Tuning a nanobody against a TnsA endonuclease domain protein

The target was a TnsA endonuclease N-terminal domain-containing protein from a Gammaproteobacteria bacterium.

Target sequence: MASKFHQSFFHPNNPKKYVGKGSIKMRSSWETTFAMFCDNDPNVLEWASESIRIPYFNPLTRKKTTYVPDFLVRYKDARGKEVVELVEIKPYKQSVFEGRQNQKQKEVVAVNHAKWKAAQMFCKAKGIQFRVVTEKELYRK

Starting nanobody, numbered sequentially along the chain: QVQLVESGGGLVQAGGSLRLSCAASGFNVIYGILAWYRQAPGKEREWVAAILGNGGDTKYADSVKGRFTISRDNAKNTVYLQMNSLKPEDTAVYYCYVGFLLEYWGQGTQVTVSA

Predicted starting complex, target first:
């Protein structure tokens, strides 16, 4: 029985806005929805999927490896200012919500924190913004 | 330019029903995260419901589960919130939202539920 989200290829309606390379893979419905937003929204000027590689230390494997955030986006914010932002999408099913964390979930959280700390440092050095978009952030709007 | 216009609010007796509508222009509702929020007098705005615009998962705040349904109509480029079994504590201004990264908000529609 198939119960897993299938990876899909995204085909932009506005390919001039897309500045990444090669085919565009989507690994969740949240990522697909974000890509559709970027492609369709007039304030998004350029975007790329999986375009930046960031080295980090994985605390569980104790190895240096790379993290590839989901999107890089150049857009005009509500005040008309251009912003470049590196965006990580965390869908609801990968959150700690359900009131419990087992050992595997604690390990995922630890690895994610290491990745996001490395991404924050990378973005600060480049003068760009870093954002993790989660269901929790939606609740707090 | 993206615009969201809510309608369908009003005064209703407890136990009654209302359907809120949010008509979008400048954006295809299929291509966003669509949500409703509400703000009661003297309280912070709270999330009510969300749907992925591609017809994906829905999610509801615990206080409205089983009573409210979020949906969309692609042909009308409109998002709906069906509100059943309304309670006085549902009284608030209800706001339509489209986002992730860029956030678009409607002006709100008042819902008042009398005892």
């Amino acid at each position: 029985m198939a119960s897993k989200f299938h990876q899909s290829f995204f085909h932009p309606n506005n390919p001039k806005k897309y500045v990444g390379k090669g085919s565009i893979k989507m690994r969740s419905s949240w990522e697909t929805t974000f890509a559709m937003f970027c492609d369709n929204d007039p304030n998004v000027l350029e975007w790329a999927s999986e375009s930046i590689r960031i080295p980090y230390f994985n605390p569980l494997t104790r190895k240096k490896t790379t993290y590839v955030p989901d999107f890089l986006v150049r857009y005009k914010d509500a005040r008309g200012k251009e912003v470049v932002e590196l965006v990580e999408i965390k869908p609801y099913k990968q959150s700690v919500f359900e009131g419990r964390q087992n050992q595997k979930q604690k390990e995922v959280v630890a690895v994610n924190h290491a990745k996001w700390k490395a991404a924050q440092m990378f973005c600060k050095a480049k003068g760009i913004q870093f954002r993790v978009v989660t269901e929790k952030e939606l609740y707090r709007k | 330019q993206v615009q969201l216009v809510e309608s369908g609010g009003g005064l209703v007796q407890a136990g009654g029903s209302l359907r809120l509508s949010c008509a979008a222009s400048g954006f295809n509702v299929i291509y966003g995260i669509l949500a409703w929020y509400r703000q009661a007098p003297g309280k912070e705005r709270e999330w009510v419901a969300a749907i992925l615009g591609n017809g994906g998962d829905t999610k509801y705040a615990d206080s409205v589960k089983g009573r409210f349904t979020i949906s969309r109509d692609n042909a009308k480029n409109t998002v709906y919130l069906q509100m059943n079994s309304l309670k006085p504590e549902d009284t608030a201004v209800y706001y339509c939202y489209v986002g992730f990264l860029l956030e678009y908000w409607g002006q709100g529609t008042q819902v008042t539920v009398s005892a």

All structures and binding effects here were predicted by computer, not measured at the bench.

The first step changed Ile30 to Arg in CDR1 and Leu101 to Phe in CDR3. Ile30 had grazed target Met36, while Leu101 lay against target Phe34, Val73 and Tyr75. Predicted binding improved greatly, and this became the parent, the design to beat. Arg30 found no steady partner. Phe101 kept the leucine's contacts, added target Phe37, Glu85, Val87 and Arg131, and hydrogen-bonded to Arg131 through its backbone. Fuller coverage of this largely hydrophobic patch probably helped, though neither change was tested alone.

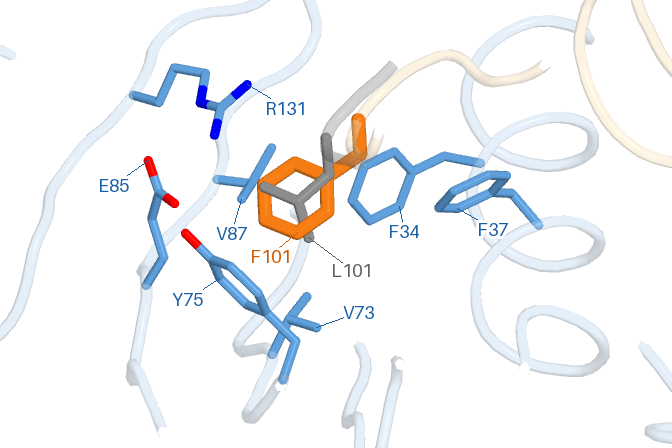
Leu101 to Phe near target Phe34, Phe37, Tyr75 and Arg131, with the old side chain gray, the new one orange and target residues blue. These views use one predicted model apiece and draw its polar contacts as dashes; the text goes by what most predictions agree on, which may be fewer bonds.

Next came Tyr31 to Leu in CDR1 and Leu102 to Gly in CDR3. The tyrosine had hydrogen-bonded to target Asn13 and rested on Met36 and Asn40; the leucine had touched target Phe37, Asn43 and Tyr75. Predicted affinity was far lower, with no reliable binding arrangement. Losing either the hydroxyl or the leucine's packing could be responsible.

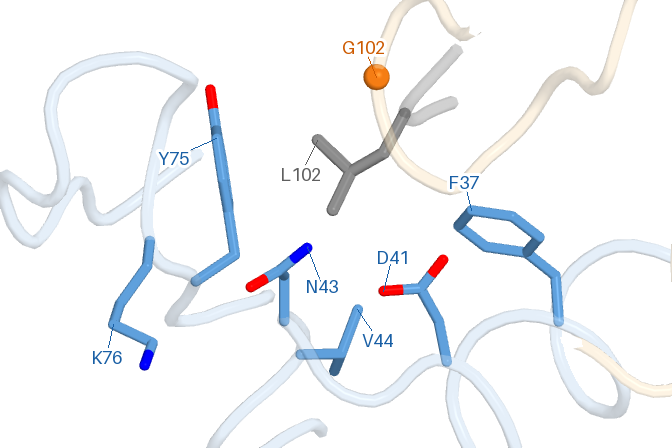
Leu102 to Gly, overlaid on the parent's pose, near target Phe37, Asn43 and Tyr75.

Phe101 to Asn then replaced the ring that sat against target Phe34, Phe37, Val73 and Tyr75. This variant scored far below the parent and could not be placed with confidence. A small polar amide is presumably a poor match for such greasy neighbors.

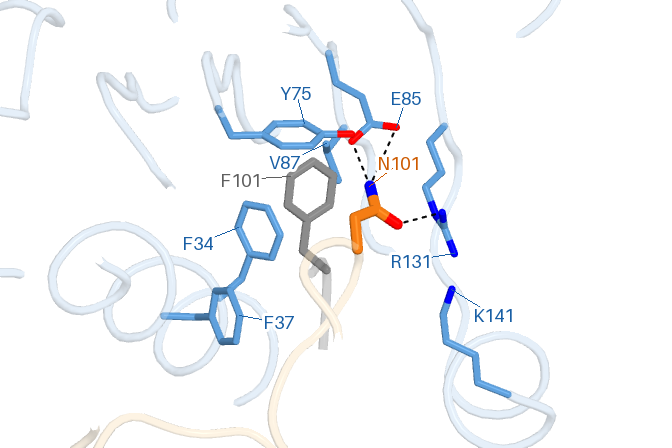
Phe101 to Asn beside target Phe34, Phe37 and Tyr75.

In CDR2, Leu52 to Val shortened a side chain that leaned on target Trp30. Predicted binding was reduced. Valine still touched Trp30 and added Thr33, so the local contacts do not explain the drop. Elsewhere contacts were reshuffled, and the binder's hydrogen bonds from Tyr31 to target Asn13 and from Arg45 to target Lys141 disappeared.

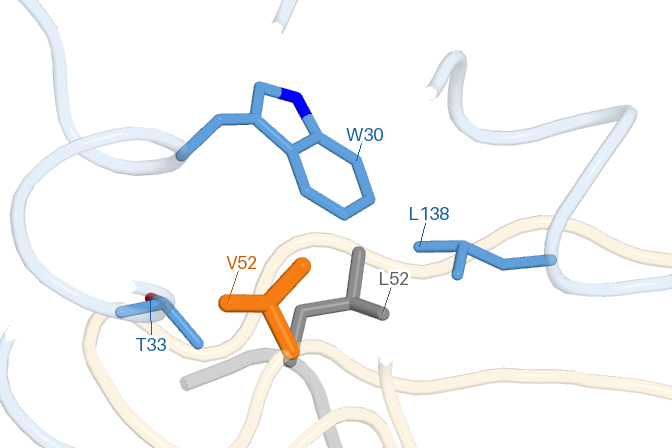
Leu52 to Val beside target Trp30, Thr33 and Leu138.

The following step paired Arg30 to Lys with Tyr31 to Asn. Arg30 had no lasting contact, whereas Tyr31 engaged target Asn13, Met36 and Asn40. The pair was predicted to diminish binding sharply, leaving the pose uncertain. Tyr31 is the likelier cause, since asparagine has neither its reach nor its broad ring.

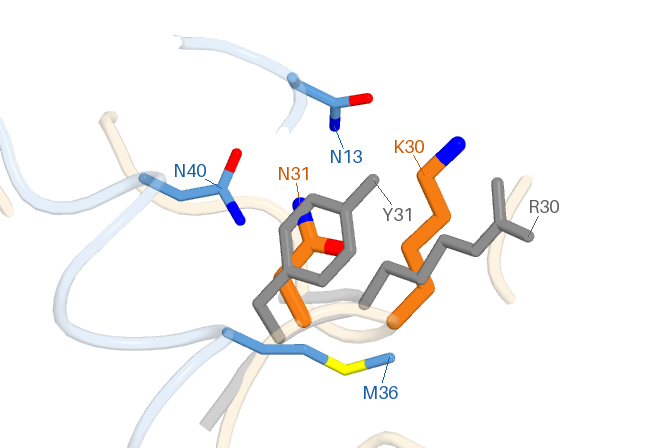
Tyr31 to Asn and Arg30 to Lys near target Asn13, Met36 and Asn40.

Gly99 to Arg put a long side chain at a CDR3 position that had only brushed target Phe37. Predicted affinity was higher, and the variant became the parent. Arg99 packed against Phe37 and hydrogen-bonded to the backbone of target Glu137, which apparently outweighed the nearby like charge of target Arg131. The whole pose also shifted, with binder Ile33 leaving target Trp30 for Phe37 and Tyr139, so the gain may not have been purely local.

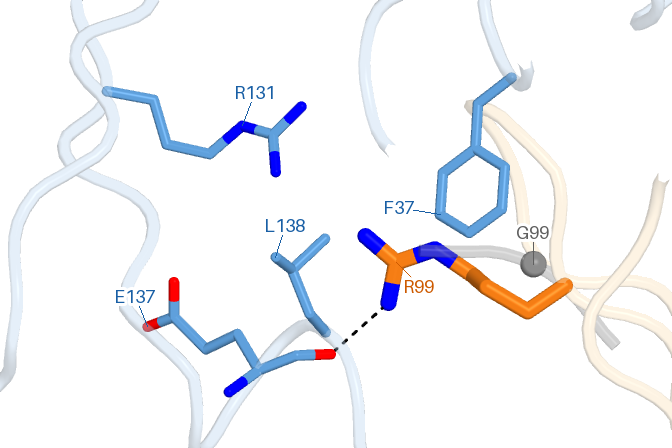
Gly99 to Arg among target Phe37, Arg131, Glu137 and Leu138.

At the end of CDR3, Tyr104 to Leu replaced a residue that hydrogen-bonded to target Asp41 and Asn43. Predicted binding was greatly reduced, and no dependable pose emerged. Leucine's side chain cannot form hydrogen bonds, which likely matters against this polar loop.

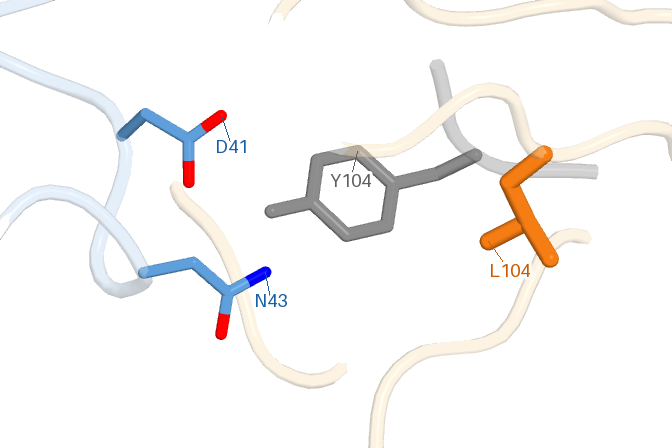
Tyr104 to Leu beside target Asp41 and Asn43.

Asn54 to Ile in CDR2 was then combined with Leu102 to Tyr. Asn54 had touched target Met36; Leu102 had rested on target Asn43 and Tyr75, its backbone bonded to Asp41. The design scored well below the parent, without a convincing placement. Tyrosine may have been too bulky there, but the isoleucine could also have contributed.

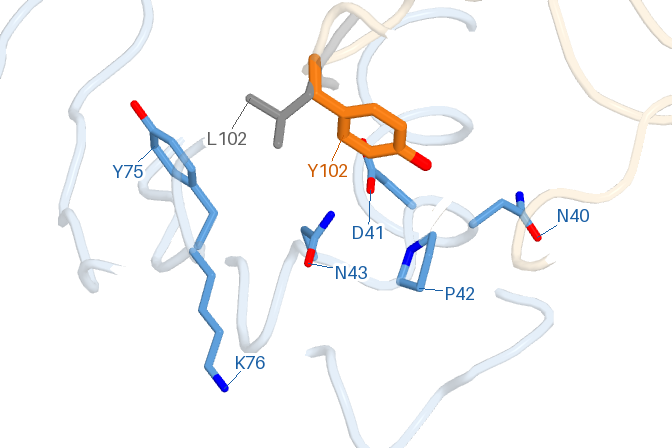
Leu102 to Tyr, overlaid on the parent's pose, near target Asp41, Asn43 and Tyr75.

Another step made Gly26 to Ser in CDR1 and Phe100 to Tyr in CDR3. Gly26 had skimmed target Pro42, and Phe100 lay across target Phe37, Asn40 and Asp41. Predicted affinity was lower. Both new residues kept the same partners, so the contacts offer no explanation.

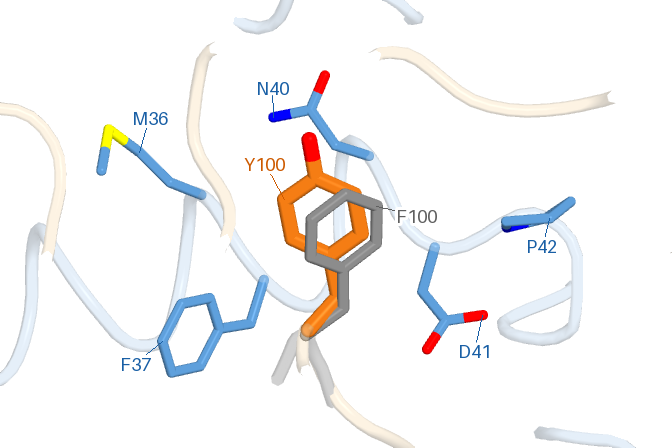
Phe100 to Tyr against target Phe37, Asn40 and Asp41.

Gly26 to Lys and Tyr31 to Arg placed positive charges in CDR1, where the glycine had been just within reach of target Pro42 and the tyrosine had packed against Met36 and Asn40. Predicted binding fell steeply, and the model settled on no clear pose. Those target neighbors are uncharged, so the new side chains probably gained little to offset the lost ring.

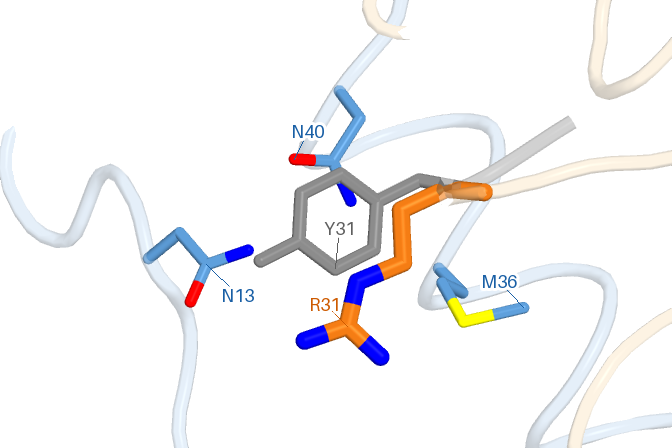
Tyr31 to Arg, overlaid on the parent's pose, near target Asn13, Met36 and Asn40.

Then came Phe27 to Met in CDR1 and Phe101 to Ile. Phe27 had only glancing contact with target Asn40 and Pro42. Phe101, since the pose shift, had sat among target Phe34, Phe37, Cys38, Asp41, Val44, Val73 and Tyr75. Together the changes were predicted to boost binding, and both were carried forward. Met27 packed against Pro42. Ile101 gave up packing on Asp41 and Val73 but retained the rest, including a backbone hydrogen bond to Asp41. Binder Tyr97 also gained a hydrogen bond to target Arg140, and Tyr104 reached Pro42. The smaller residues may have let the loops seat better.

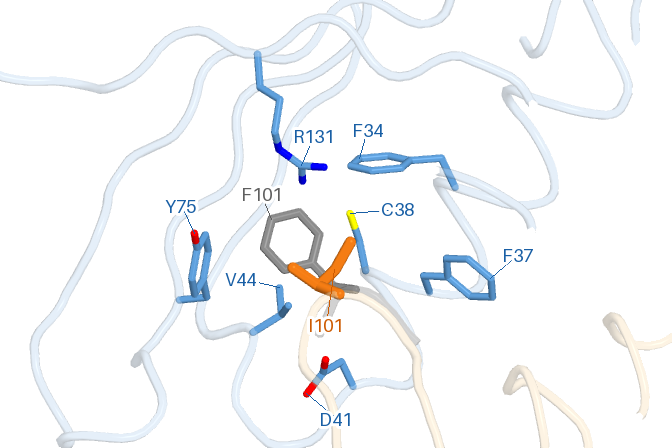
Phe101 to Ile among target Phe34, Phe37, Cys38, Val44 and Tyr75.

On that parent, Tyr31 to Phe was tried with Ile101 to Phe. Tyr31 had bonded to target Asn13 and touched Asn40, while Ile101 occupied the hydrophobic pocket around target Phe34. The result scored below the parent. Phe31 touched Met36 and Asn40 but lacked the hydroxyl for Asn13. Phe101 regained Asp41 and Val73, yet binder Met27 lost target Pro42. Either change might have carried the cost.

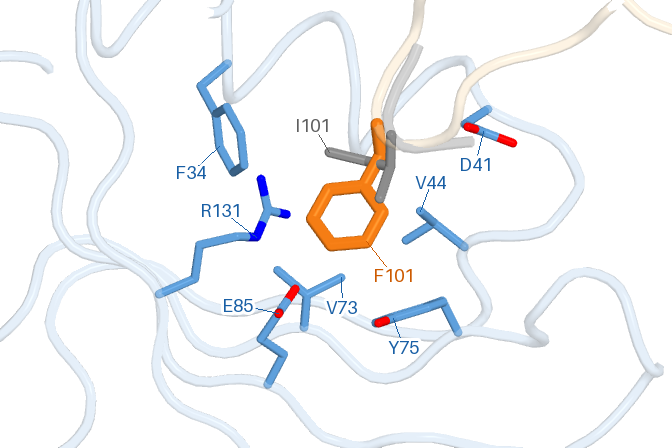
Ile101 to Phe near target Phe34, Val44, Val73 and Tyr75.

Phe100 to Ser and Tyr104 to Asp exchanged two CDR3 rings for small polar groups. Phe100 had covered target Phe37, Asn40, Asp41 and Pro42, and Tyr104 had bonded to Asp41 and Asn43. Predicted affinity was much lower, and the complex was poorly defined. Besides the lost packing, the new aspartate may have repelled target Asp41.

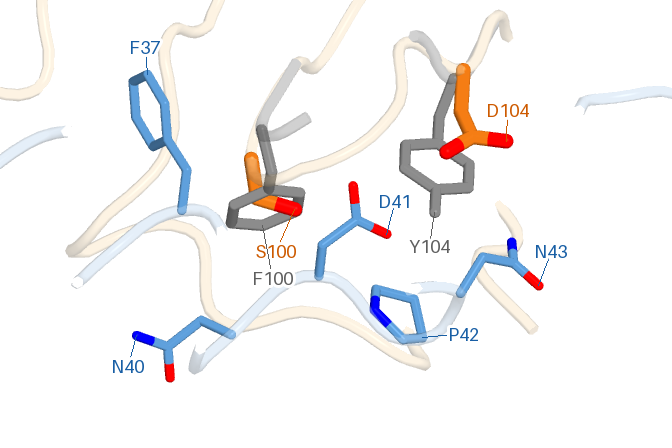
Phe100 to Ser and Tyr104 to Asp, overlaid on the parent's pose, near target Phe37, Asp41 and Asn43.

Gly32 to Glu in CDR1 came with Phe100 to Leu. The glycine had only just met target Phe37, and Phe100 had spanned Phe37 and the Asn40 to Pro42 stretch. Predicted binding was strongly reduced, with no trustworthy pose. Glutamate may have crowded Phe37, or leucine may have been an inadequate substitute for a flat ring.

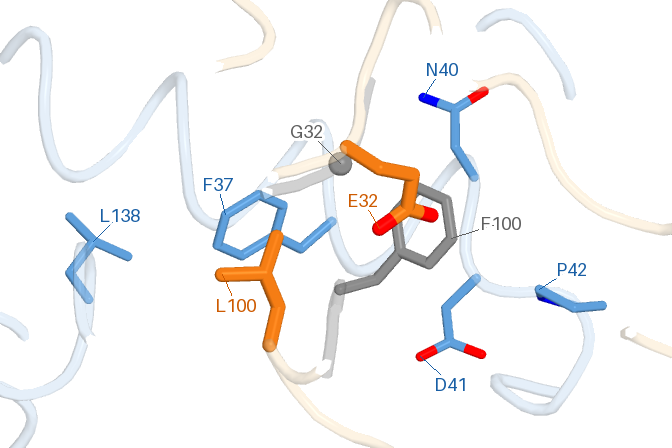
Phe100 to Leu and Gly32 to Glu, overlaid on the parent's pose, near target Phe37, Asn40 and Asp41.

Ile101 to Phe was also made by itself, replacing the residue nestled against target Phe34, Phe37, Cys38, Val44 and Tyr75. It was predicted to diminish binding. The ring added Asp41 and Val73 but lost Cys38, while binder Met27 left target Pro42 and Tyr97 lost its bond to target Arg140. This isolated the preference for isoleucine in this parent, perhaps because the larger ring nudged the rest of the interface out of place.

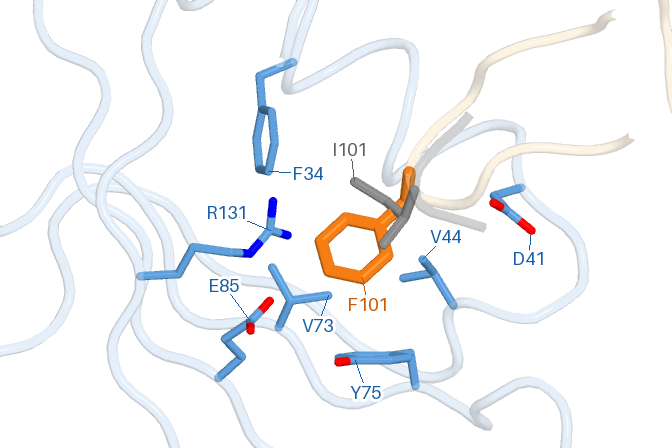
Ile101 to Phe beside target Phe34, Asp41, Val73 and Tyr75.

Gly32 to Phe and Ile33 to Glu altered neighboring CDR1 residues that faced target Phe37, the glycine lightly and the isoleucine more fully. The variant scored far below the parent and yielded no confident arrangement. Added bulk at 32 or a charge against the target's aromatic ring could each account for that.

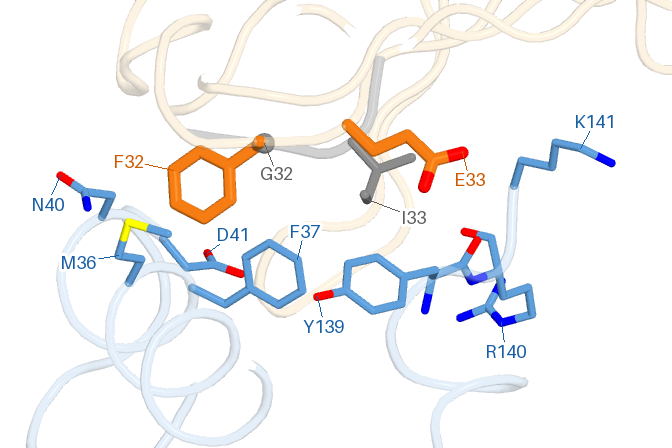
Ile33 to Glu and Gly32 to Phe, overlaid on the parent's pose, near target Met36, Phe37 and Tyr139.

The best design overall carried Phe27 to Met, Ile30 to Arg, Gly99 to Arg and Leu101 to Ile. It had a confidently modelled interface and far better predicted binding than the starting nanobody.

Final sequence: QVQLVESGGGLVQAGGSLRLSCAASGMNVRYGILAWYRQAPGKEREWVAAILGNGGDTKYADSVKGRFTISRDNAKNTVYLQMNSLKPEDTAVYYCYVRFILEYWGQGTQVTVSA

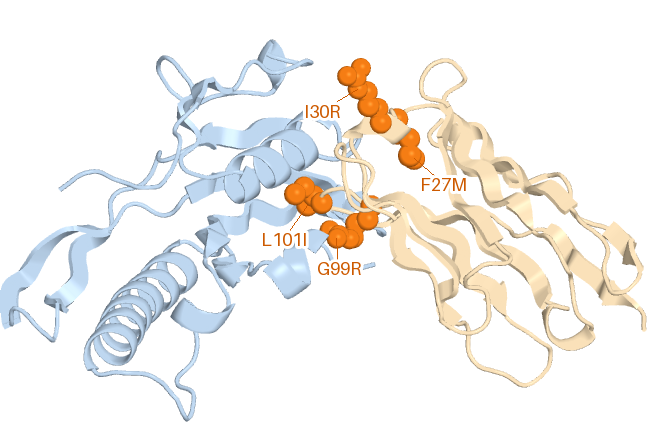
The final complex, with the target pale blue, the binder pale orange and side chains that differ from the start as orange spheres.

The predictions favor an interface carried by CDR3. Binder position 101 wants a hydrophobic side chain for the pocket of target Phe34, Phe37, Cys38, Val44 and Tyr75, with isoleucine preferred to phenylalanine in the final setting. Position 99 favors arginine, which bonded to the backbone of target Glu137, Leu138 and Arg140, while binder Glu103 formed a salt bridge with Arg140. Position 104 favors tyrosine for hydrogen bonds to target Asp41 and Asn43. Binder Phe100 and Leu102 packed around that same loop, and Tyr31 reached target Asn13; all three look worth keeping, although they were only replaced in paired changes.

The predictions argue against asparagine at 101, leucine at 104 and, in the earlier pose, valine at 52. More tentatively, they discourage replacing the glycines at binder positions 26 and 32, or putting a charge where Ile33 met target Phe37.